Antibody Fv variants against the ribosomal silencing factor RsfS

An arginine on one helix is the most distinctive residue of this site on RsfS, the ribosomal silencing factor from Gammaproteobacteria. The site around it mixes histidines and serines with a leucine, a methionine, lysines and several acidic residues. All structures and binding effects below were computed rather than measured, so they may be mistaken.

Target sequence: MQGKALQDFVIDKIDDLKGQDIVAIDVHGKSSITDCMIICTGTSTRHVMSIADHVVQESRAAGMLPLGVEGEAAADWIVVDLGDVMVHVMQEESRRLYELEKTLELMREVAAGGRWHQNAGLGTDRL

Starting Fv: VH: QVQLVQSGAEVKKPGASVKVSCKAFGYRFFLYLIHWVRQAPGQGLEWVGWIDSDDGETNYAQKFQGRVTMTRDTSISTAYMELSRLRSDDTAVYYCARSYIIAGPLDIWGQGTMVTVSS VL: DIQMTQSPSSVSASVGDRVTIACRASESVGNELNWYQQRPGKAPQLLIYAASRLQSGVPSRFSGSGSGTDFTLTINSLQPEDFATYYCQQDYETPYTFGGGTKLEIK

Predicted complex (target, then binder):
């Protein structure tokens, strides 16, 4: 499973656990790490952990072993690496602070004729 | 592998208590509720209640309130259901099953524990 | 408490048939409706959750539909292993009540 099918699968698994404000950002050609970033919000550390755990467990059940999972200890921001898709599950405060989705959307706009700028360490970093 | 393994069958007399265990393997116990569901011979499924594996909060169906106690031991990833003042109509298979605390499908079930109440 | 009513209580069918099982809630549960299969002597197994979502590992011949109060489980092209009892369950509010079950028997 890859490409659009993988994106839809991940979005469905986030939605299963009522993940909020789901955004999928195509970064193909912009990131050497992945083709798509999917960002969602959990309302607590336990909610963030539950969403990430569900994505991991369901990916394994579908035969797609995650390449990595980072950030579980603090659980204000967890990253699940599925190769073609990188999943960011964040509490609202962390999401607002790092502005990850705005940075990535701006990078797409600059490639289409907009401007570039760098936010506090977020960019295309794996975590 | 993800699984729930329950304690063995019990035979009890009316008025006694029974305590059934449910041990979790292969997943992060504290992210889930453990539900208890029973099934009398030849009958349908009846929800008894749940326990939050993390903080021990419980929710019991009104029918069992006052007779059921659910506990857990996070150090061994085990949930317990104790049913007191047993009656013959408590004879059933008792299942444990898990759900995420946020969303409720029971995706993994234990094998069931037969509890027989007879004089 | 939300009452869950299943119909029919039993159905006889042959391998290859299409079977439809209905479940009605006494008040709206949105899409918070699950379907379980129970083979004789075994624990129930999750088939469908959130009214229409197929659990991992469940064959695509199973499908669910509906929302609010009226829900349907459909099994296309029955297989020998599908002869079992099927239960719906709402997980909208406690107590998380089950339907009475539908026994699917070999004709």
């Amino acid at each position: 499973m890859q490409g659009k099918a993988l994106q839809d699968f991940v979005i469905d698994k986030i939605d299963d656990l009522k993940g909020q404000d789901i955004v999928a950002i195509d970064v193909h050609g912009k990131s050497s790490i992945t083709d798509c970033m999917i960002i969602c919000t959990g309302t607590s550390t336990r909610h963030v952990m539950s969403i990430a755990d569900h994505v991991v467990q369901e990916s394994r059940a579908a035969g797609m072993l995650p390449l990595g999972v980072e950030g579980e200890a603090a659980a204000d921001w967890i990253v699940v690496d599925l190769g073609d898709v990188m999943v960011h599950v964040m509490q609202e405060e962390s999401r607002r602070l790092y502005e990850l989705e705005k940075t990535l959307e701006l990078m797409r706009e600059v490639a289409a004729g907009g401007r570039w700028h760098q936010n506090a360490g977020l960019g295309t970093d794996r975590l | 592998q993800v699984q729930l393994v329950q304690s063995g069958a019990e035979v009890k007399k009316p008025g006694a208590s029974v305590k059934v265990s449910c041990k979790a393997f292969g997943y992060r116990f504290f992210l889930y509720l453990i539900h208890w569901v029973r099934q009398a011979p030849g009958q349908g499924l009846e929800w008894v209640g749940w326990i939050d594996s993390d903080d021990g909060e419980t929710n019991y169906a009104q029918k069992f309130q006052g007779r059921v106690t659910m506990t857990r031991d996070t150090s061994i990833s085990t949930a317990y259901m104790e049913l007191s003042r047993l009656r013959s109509d408590d004879t059933a298979v008792y299942y444990c099953a898990r759900s995420y605390i946020i969303a409720g499908p029971l995706d993994i079930w234990g094998q069931g524990t037969m509890v027989t109440v007879s004089s | 408490d939300i009452q869950m009513t299943q119909s029919p209580s039993s159905v006889s069918a042959s391998v290859g048939d299409r079977v439809t099982i209905a479940c009605r809630a006494s008040e709206s549960v949105g899409n918070e409706l699950n379907w379980y299969q129970q083979r004789p002597g075994k624990a129930p197994q999750l088939l469908i959750y959130a009214a229409s979502r197929l659990q991992s590992g469940v064959p695509s011949r199973f499908s669910g539909s509906g929302s609010g109060t009226d829900f349907t489980l459909t099994i296309n092209s029955l297989q020998p292993e599908d002869f079992a009892t099927y239960y719906c369950q709402q997980d909208y509010e406690t107590p998380y009540t089950f339907g009475g079950g539908t026994k699917l028997e070999i004709k």

Numbering runs sequentially along each chain, without an antibody numbering scheme. Binder residues carry VH or VL, and residues without either belong to the target.

In the starting model, target R46 formed a salt bridge with VH D52 and a hydrogen bond with the backbone of VH F30. VH Y100 lay against L17, S50, D53 and H54, while VH R28 paired with D53 and E72. On the light chain, VL Y49 and VL R53 met the acidic stretch from D12 to D16, and VL E32 paired with K18. This design was the first running best.

Under the VH L31F/Y100F mutant, interaction with the target was predicted to be strongly disfavoured. VH L31 in CDR-H1 had rested against M49 and D53, and VH Y100 in CDR-H3 had hydrogen-bonded to D53 and the backbone of H54. The mutant could not be placed reliably on the target. Losing the tyrosine hydroxyl or crowding the leucine's space could each have been responsible.

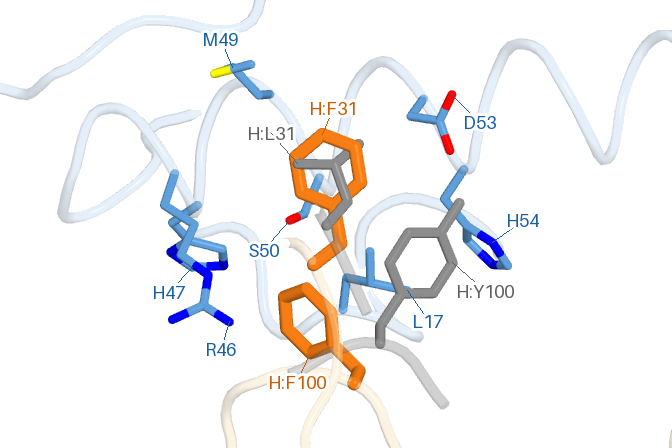
VH L31F/Y100F near target L17, M49, S50, D53 and H54, with old side chains in gray, new ones in orange and target residues in blue. The close-ups each come from a single predicted structure, whose polar contacts are dashed; the description keeps to bonds found in a majority of the models.

For binding to the target, VH Y32A/D54N was computed to be highly detrimental. VH Y32 in CDR-H1 had hydrogen-bonded to target D53, and VH D54 in CDR-H2 had leaned on R46. No trustworthy bound model emerged. Alanine may have left a hole where the ring had been, while asparagine removed a negative charge beside the arginine.

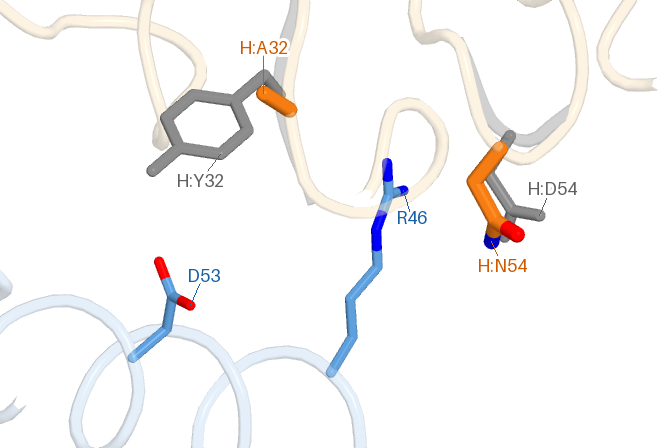
VH Y32A/D54N laid onto the earlier design's pose, with target R46 and D53.

Adding VH D52R/VL R53K was expected to make binding much weaker. VH D52 in CDR-H2 had paired with R46, and VL R53 in CDR-L2 with D15 and D16. The new complex was too uncertain to read. Putting an arginine opposite R46 seemed the likelier problem, since the lysine kept its position's positive charge.

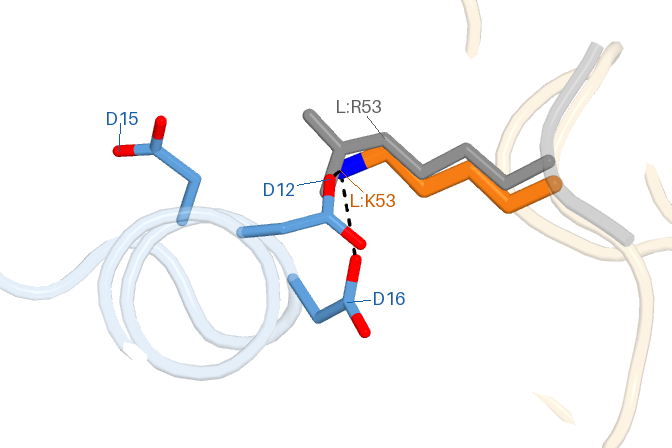
VL R53K with target D12, D15 and D16.

Next came VH D52Y/Y100F, and predicted affinity fell far below the running best. Again there was no dependable pose. Tyrosine could not supply the charge that VH D52 had offered R46, and phenylalanine lacked the hydroxyl of VH Y100, so polar anchors in both loops were probably lost.

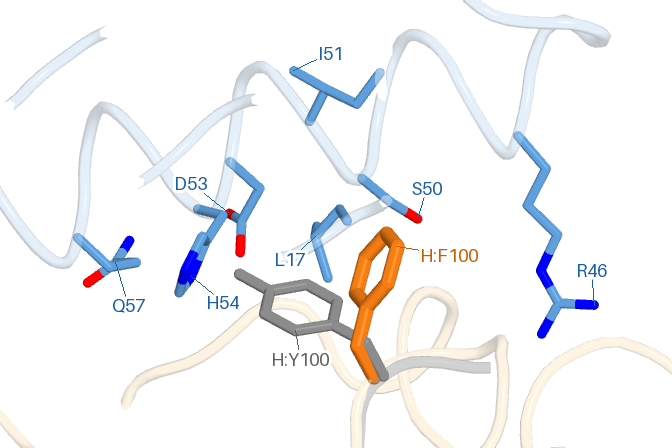
VH Y100F laid onto the earlier design's pose, near target L17, S50, D53 and H54.

Under VH D54E/VL E93D, the modelled interaction was essentially unaffected. The longer VH E54 kept its contact with R46 and added a salt bridge, while VL position 93 in CDR-L3 had no lasting contact either way. Perhaps a second acid added little to an arginine already paired with VH D52. Neither edit was kept.

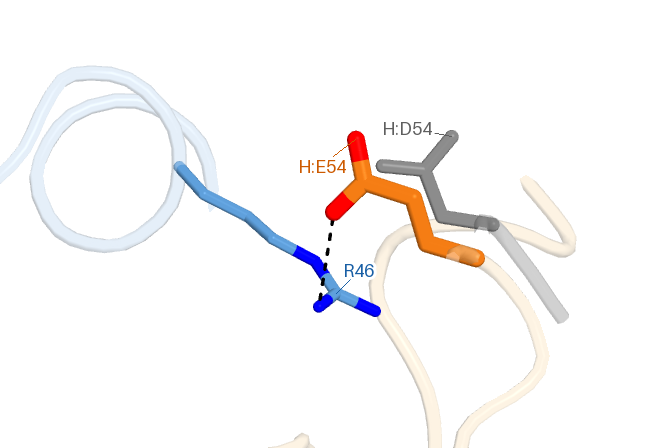
VH D54E with target R46.

VH I102Y/VL R53K was predicted to be highly beneficial for binding. In CDR-H3, VH I102 had sat against L17 and H47, whereas the tyrosine lay on H47 and S50 and hydrogen-bonded to S44. A ring with a polar tip plausibly suited this histidine and serine surface. VL K53 paired with D12 and D16, giving up the arginine's bridge to D15 and its bond to the D12 backbone. The two contributions could not be separated, and both edits entered the running best.

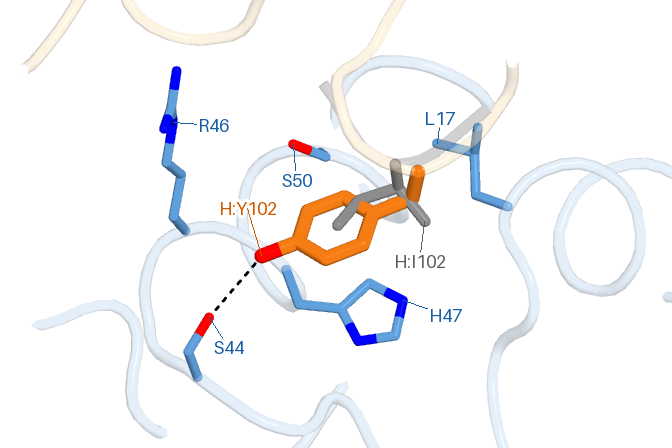
VH I102Y with target L17, S44, R46, H47 and S50.

Adding VH Y102M/VL E32D was expected to weaken binding. Methionine held none of the tyrosine's contacts with S44, H47 and S50, and VH Y100 lost its bond to the H54 backbone. In CDR-L1, VL D32 formed a salt bridge with K18, which the glutamate had only grazed in the running best, but this apparently did not cover the losses.

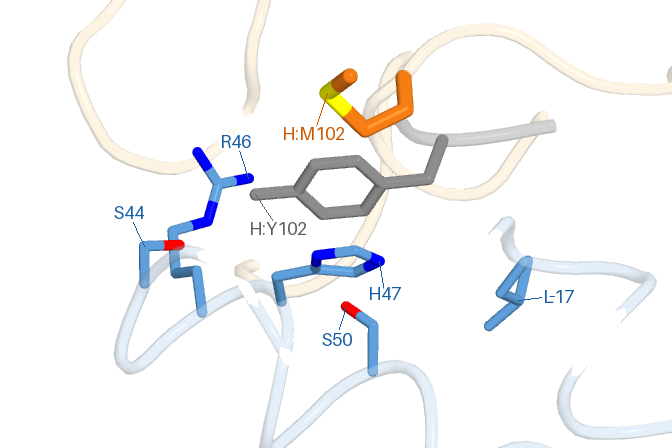
VH Y102M near target S44, H47 and S50.

With VH I101A/P105Y, predicted affinity rose above the running best. Both positions were in CDR-H3. VH I101 had pressed against R46, which the alanine hardly reached. VH P105 had made no stable contact, and the tyrosine brushed D16, L17 and H54. Such light contacts did not explain the gain, though a change in loop shape might have. Both edits were carried forward.

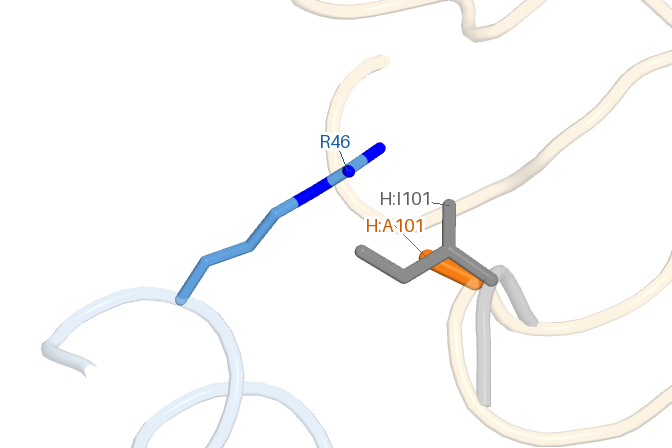
VH I101A with target R46.

Under VH D52E/Y105W, interaction was predicted to be strongly disfavoured, and no reliable complex was obtained. Glutamate kept the charge of VH D52, but its extra length may have spoiled the pairing with R46. Tryptophan may also have been too bulky for the spot beside D16, L17 and H54.

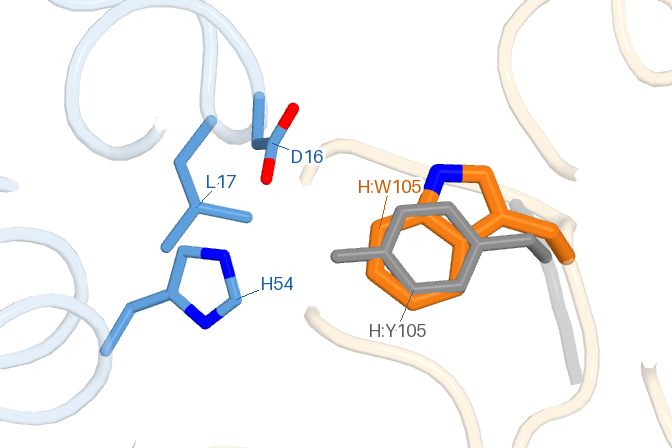
VH Y105W laid onto the earlier design's pose, with target D16, L17 and H54.

For binding, VH R28K/Y32F was computed to be beneficial. In CDR-H1, VH K28 kept the salt bridges to D53 and E72 without the arginine's packing against D53. VH Y32 by now only skimmed R46 and D53, and phenylalanine did the same, suggesting that the hydroxyl was dispensable here. The contacts gave no clear reason for the improvement. This mutant became the running best.

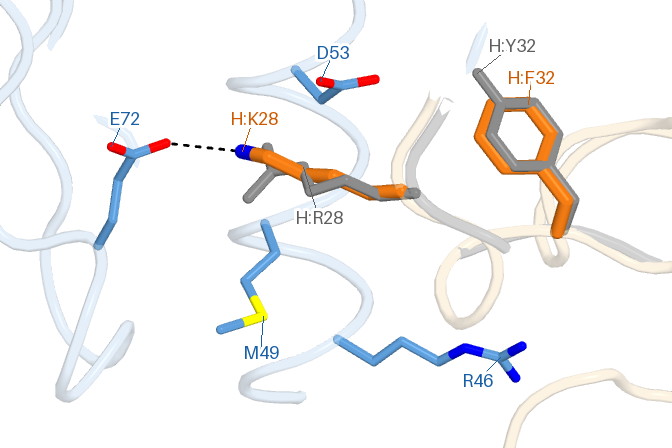
VH R28K/Y32F with target R46, M49, D53 and E72.

Adding VH L31I/Y105L was expected to make binding weaker. VH I31 stayed against S50 and D53 and gained a hydrogen bond from its backbone to R46, but it lost the leucine's contact with M49. VH K28 also lost its bridge to D53, and VH L105 dropped the tyrosine's light contacts. Isoleucine branches closer to the backbone, which may have shifted CDR-H1.

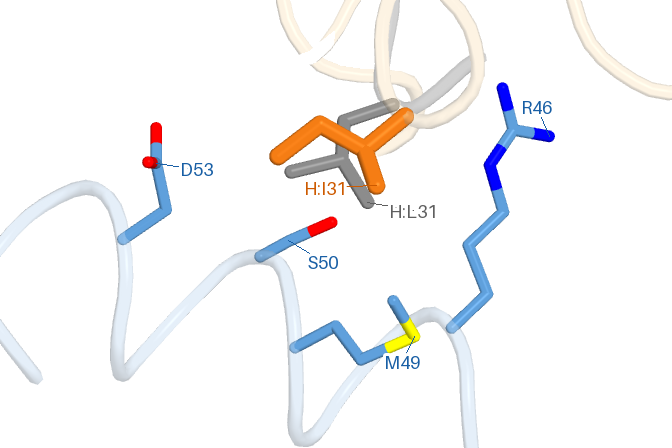
VH L31I with target R46, M49, S50 and D53.

With VH Y105L/VL Y49P, modelled affinity was lowered sharply. VL Y49, a framework residue, had hydrogen-bonded to K13 and D16 and rested on D16. Neither new residue held on to the target, and proline may also have distorted the framework. Elsewhere, VH L31 came away from S50, and VH D107 ended up near the like-charged E58.

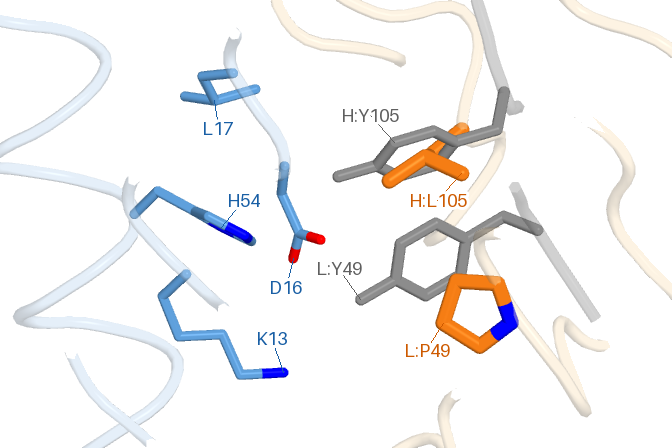
VH Y105L/VL Y49P with target K13, D16, L17 and H54.

Under VH A103Y/VL Y49R, interaction was predicted to be disfavoured. VH A103 in CDR-H3 had scarcely reached D16 and L17, whereas the tyrosine lay along D16, L17 and K18 and bonded to the backbone of D15, D16 and K18. VL R49 bridged to D16 but brought a positive charge close to K13. VH L31 lost its packing with S50, and VH Y100 its packing with D53. Repulsion and these losses may have outweighed the new bonds.

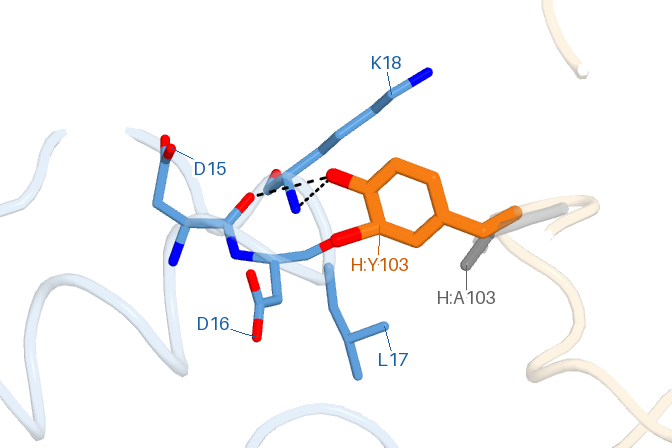
VH A103Y with target D15, D16, L17 and K18.

VH Y102G/VL E32D was computed to be detrimental to binding. VH Y102 had covered R46, H47 and S50 and bonded to S44 and the H47 backbone, and glycine kept none of this. VL E32 had bridged to K18 in this running best, but the shorter aspartate did not. Since aspartate had made that bridge earlier, the pairing seemed to depend on its surroundings.

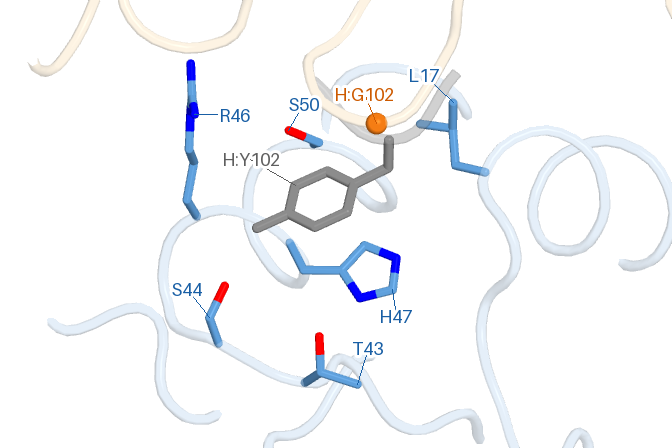
VH Y102G near target S44, R46, H47 and S50.

Adding VH A101P/VL K53R was expected to loosen binding. Proline grazed R46 just as alanine had. VL R53 kept the lysine's bridges to D12, D15 and D16 and added a bond to the D12 backbone, while the backbone of VH Y102 gained one to K18. The cost may have lain farther off, where the bridge from VH K28 to D53 disappeared, along with the packing of VH L31 against S50 and VH Y100 against D53.

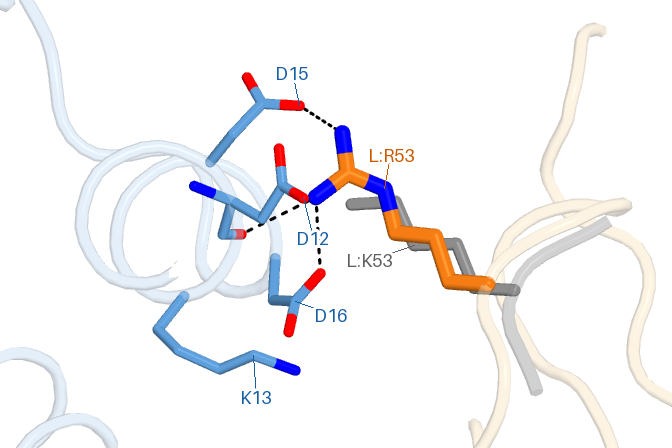
VL K53R with target D12, K13, D15 and D16.

With VH D52S/Y100L, predicted affinity was far below the running best, and the binder had no credible placement. Serine could not form the salt bridge to R46. Leucine was hydrophobic, but it lacked the flat ring and hydroxyl that VH Y100 had presented to L17, S50, D53 and H54. Either loss might have been enough.

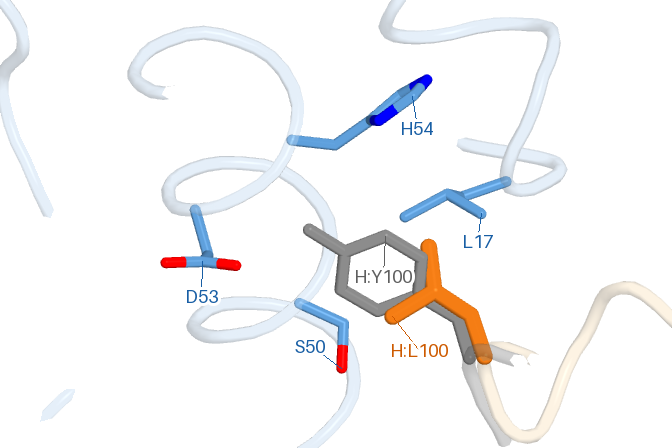
VH Y100L laid onto the earlier design's pose, with target L17, S50, D53 and H54.

Under VH K28L/L31I, the modelled interaction was disfavoured. VH L28 traded the bridges to D53 and E72 for a faint touch on M49, plausibly a poor exchange beside acidic residues. VH I31 kept M49 and D53 this time but swapped S50 for R46, and VL K53 lost its bridge to D15.

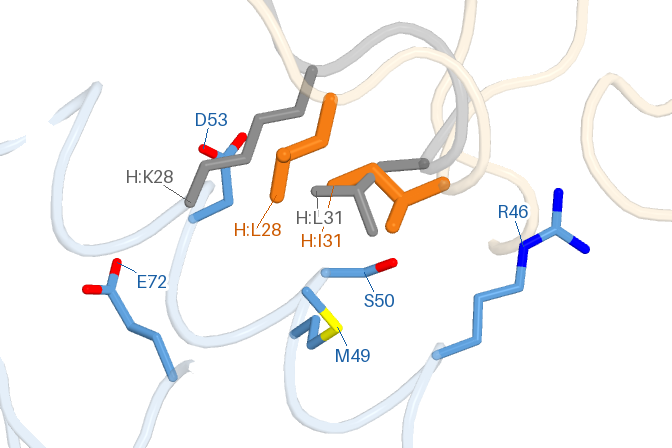
VH K28L/L31I with target R46, M49, S50, D53 and E72.

The best design overall carried VH R28K/Y32F/I101A/I102Y/P105Y and VL R53K. It was predicted to bind far better than the start, with a confidently modelled interface.

Final Fv: VH: QVQLVQSGAEVKKPGASVKVSCKAFGYKFFLFLIHWVRQAPGQGLEWVGWIDSDDGETNYAQKFQGRVTMTRDTSISTAYMELSRLRSDDTAVYYCARSYAYAGYLDIWGQGTMVTVSS VL: DIQMTQSPSSVSASVGDRVTIACRASESVGNELNWYQQRPGKAPQLLIYAASKLQSGVPSRFSGSGSGTDFTLTINSLQPEDFATYYCQQDYETPYTFGGGTKLEIK

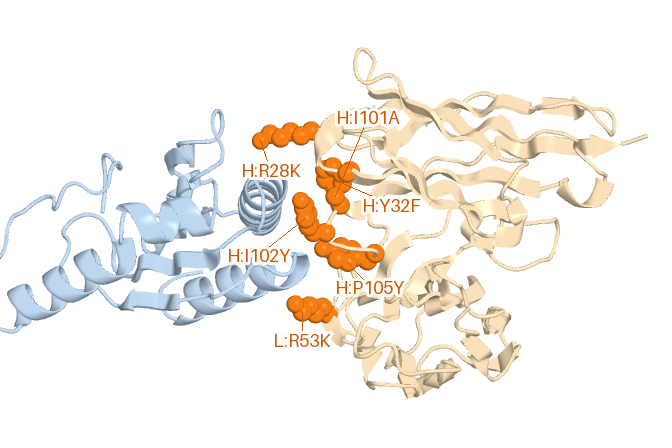
The whole final complex, with the target in pale blue, the binder in pale orange and side chains that differ from the start as orange spheres.

For this target, the predictions favoured a short acid at VH 52 facing R46, a tyrosine at VH 100 against L17, S50, D53 and H54, and another at VH 102 reaching S44 and H47. Every mutant that changed VH D52 or VH Y100 fared far worse, although each carried a second edit. In CDR-H1, the preferred design had a positive side chain at VH 28 for D53 and E72, with hydrophobic VH F30 and VL-independent packing from VH L31 over M49. On the light chain, it had tyrosine at VL 49 for K13 and D16, lysine at VL 53 for the aspartate cluster, VL E32 for K18 and VL S56 for E58.

The predictions argued against positive charges facing R46 or K13, removing the ring at VH 32 or VH 102, isoleucine at VH 31, and proline at VL 49 or VH 101. Because the edits came in pairs, each of these is an inference. Extra local bonds were also no guarantee of better predicted binding, especially when the existing contacts with S50 and D53 were disturbed.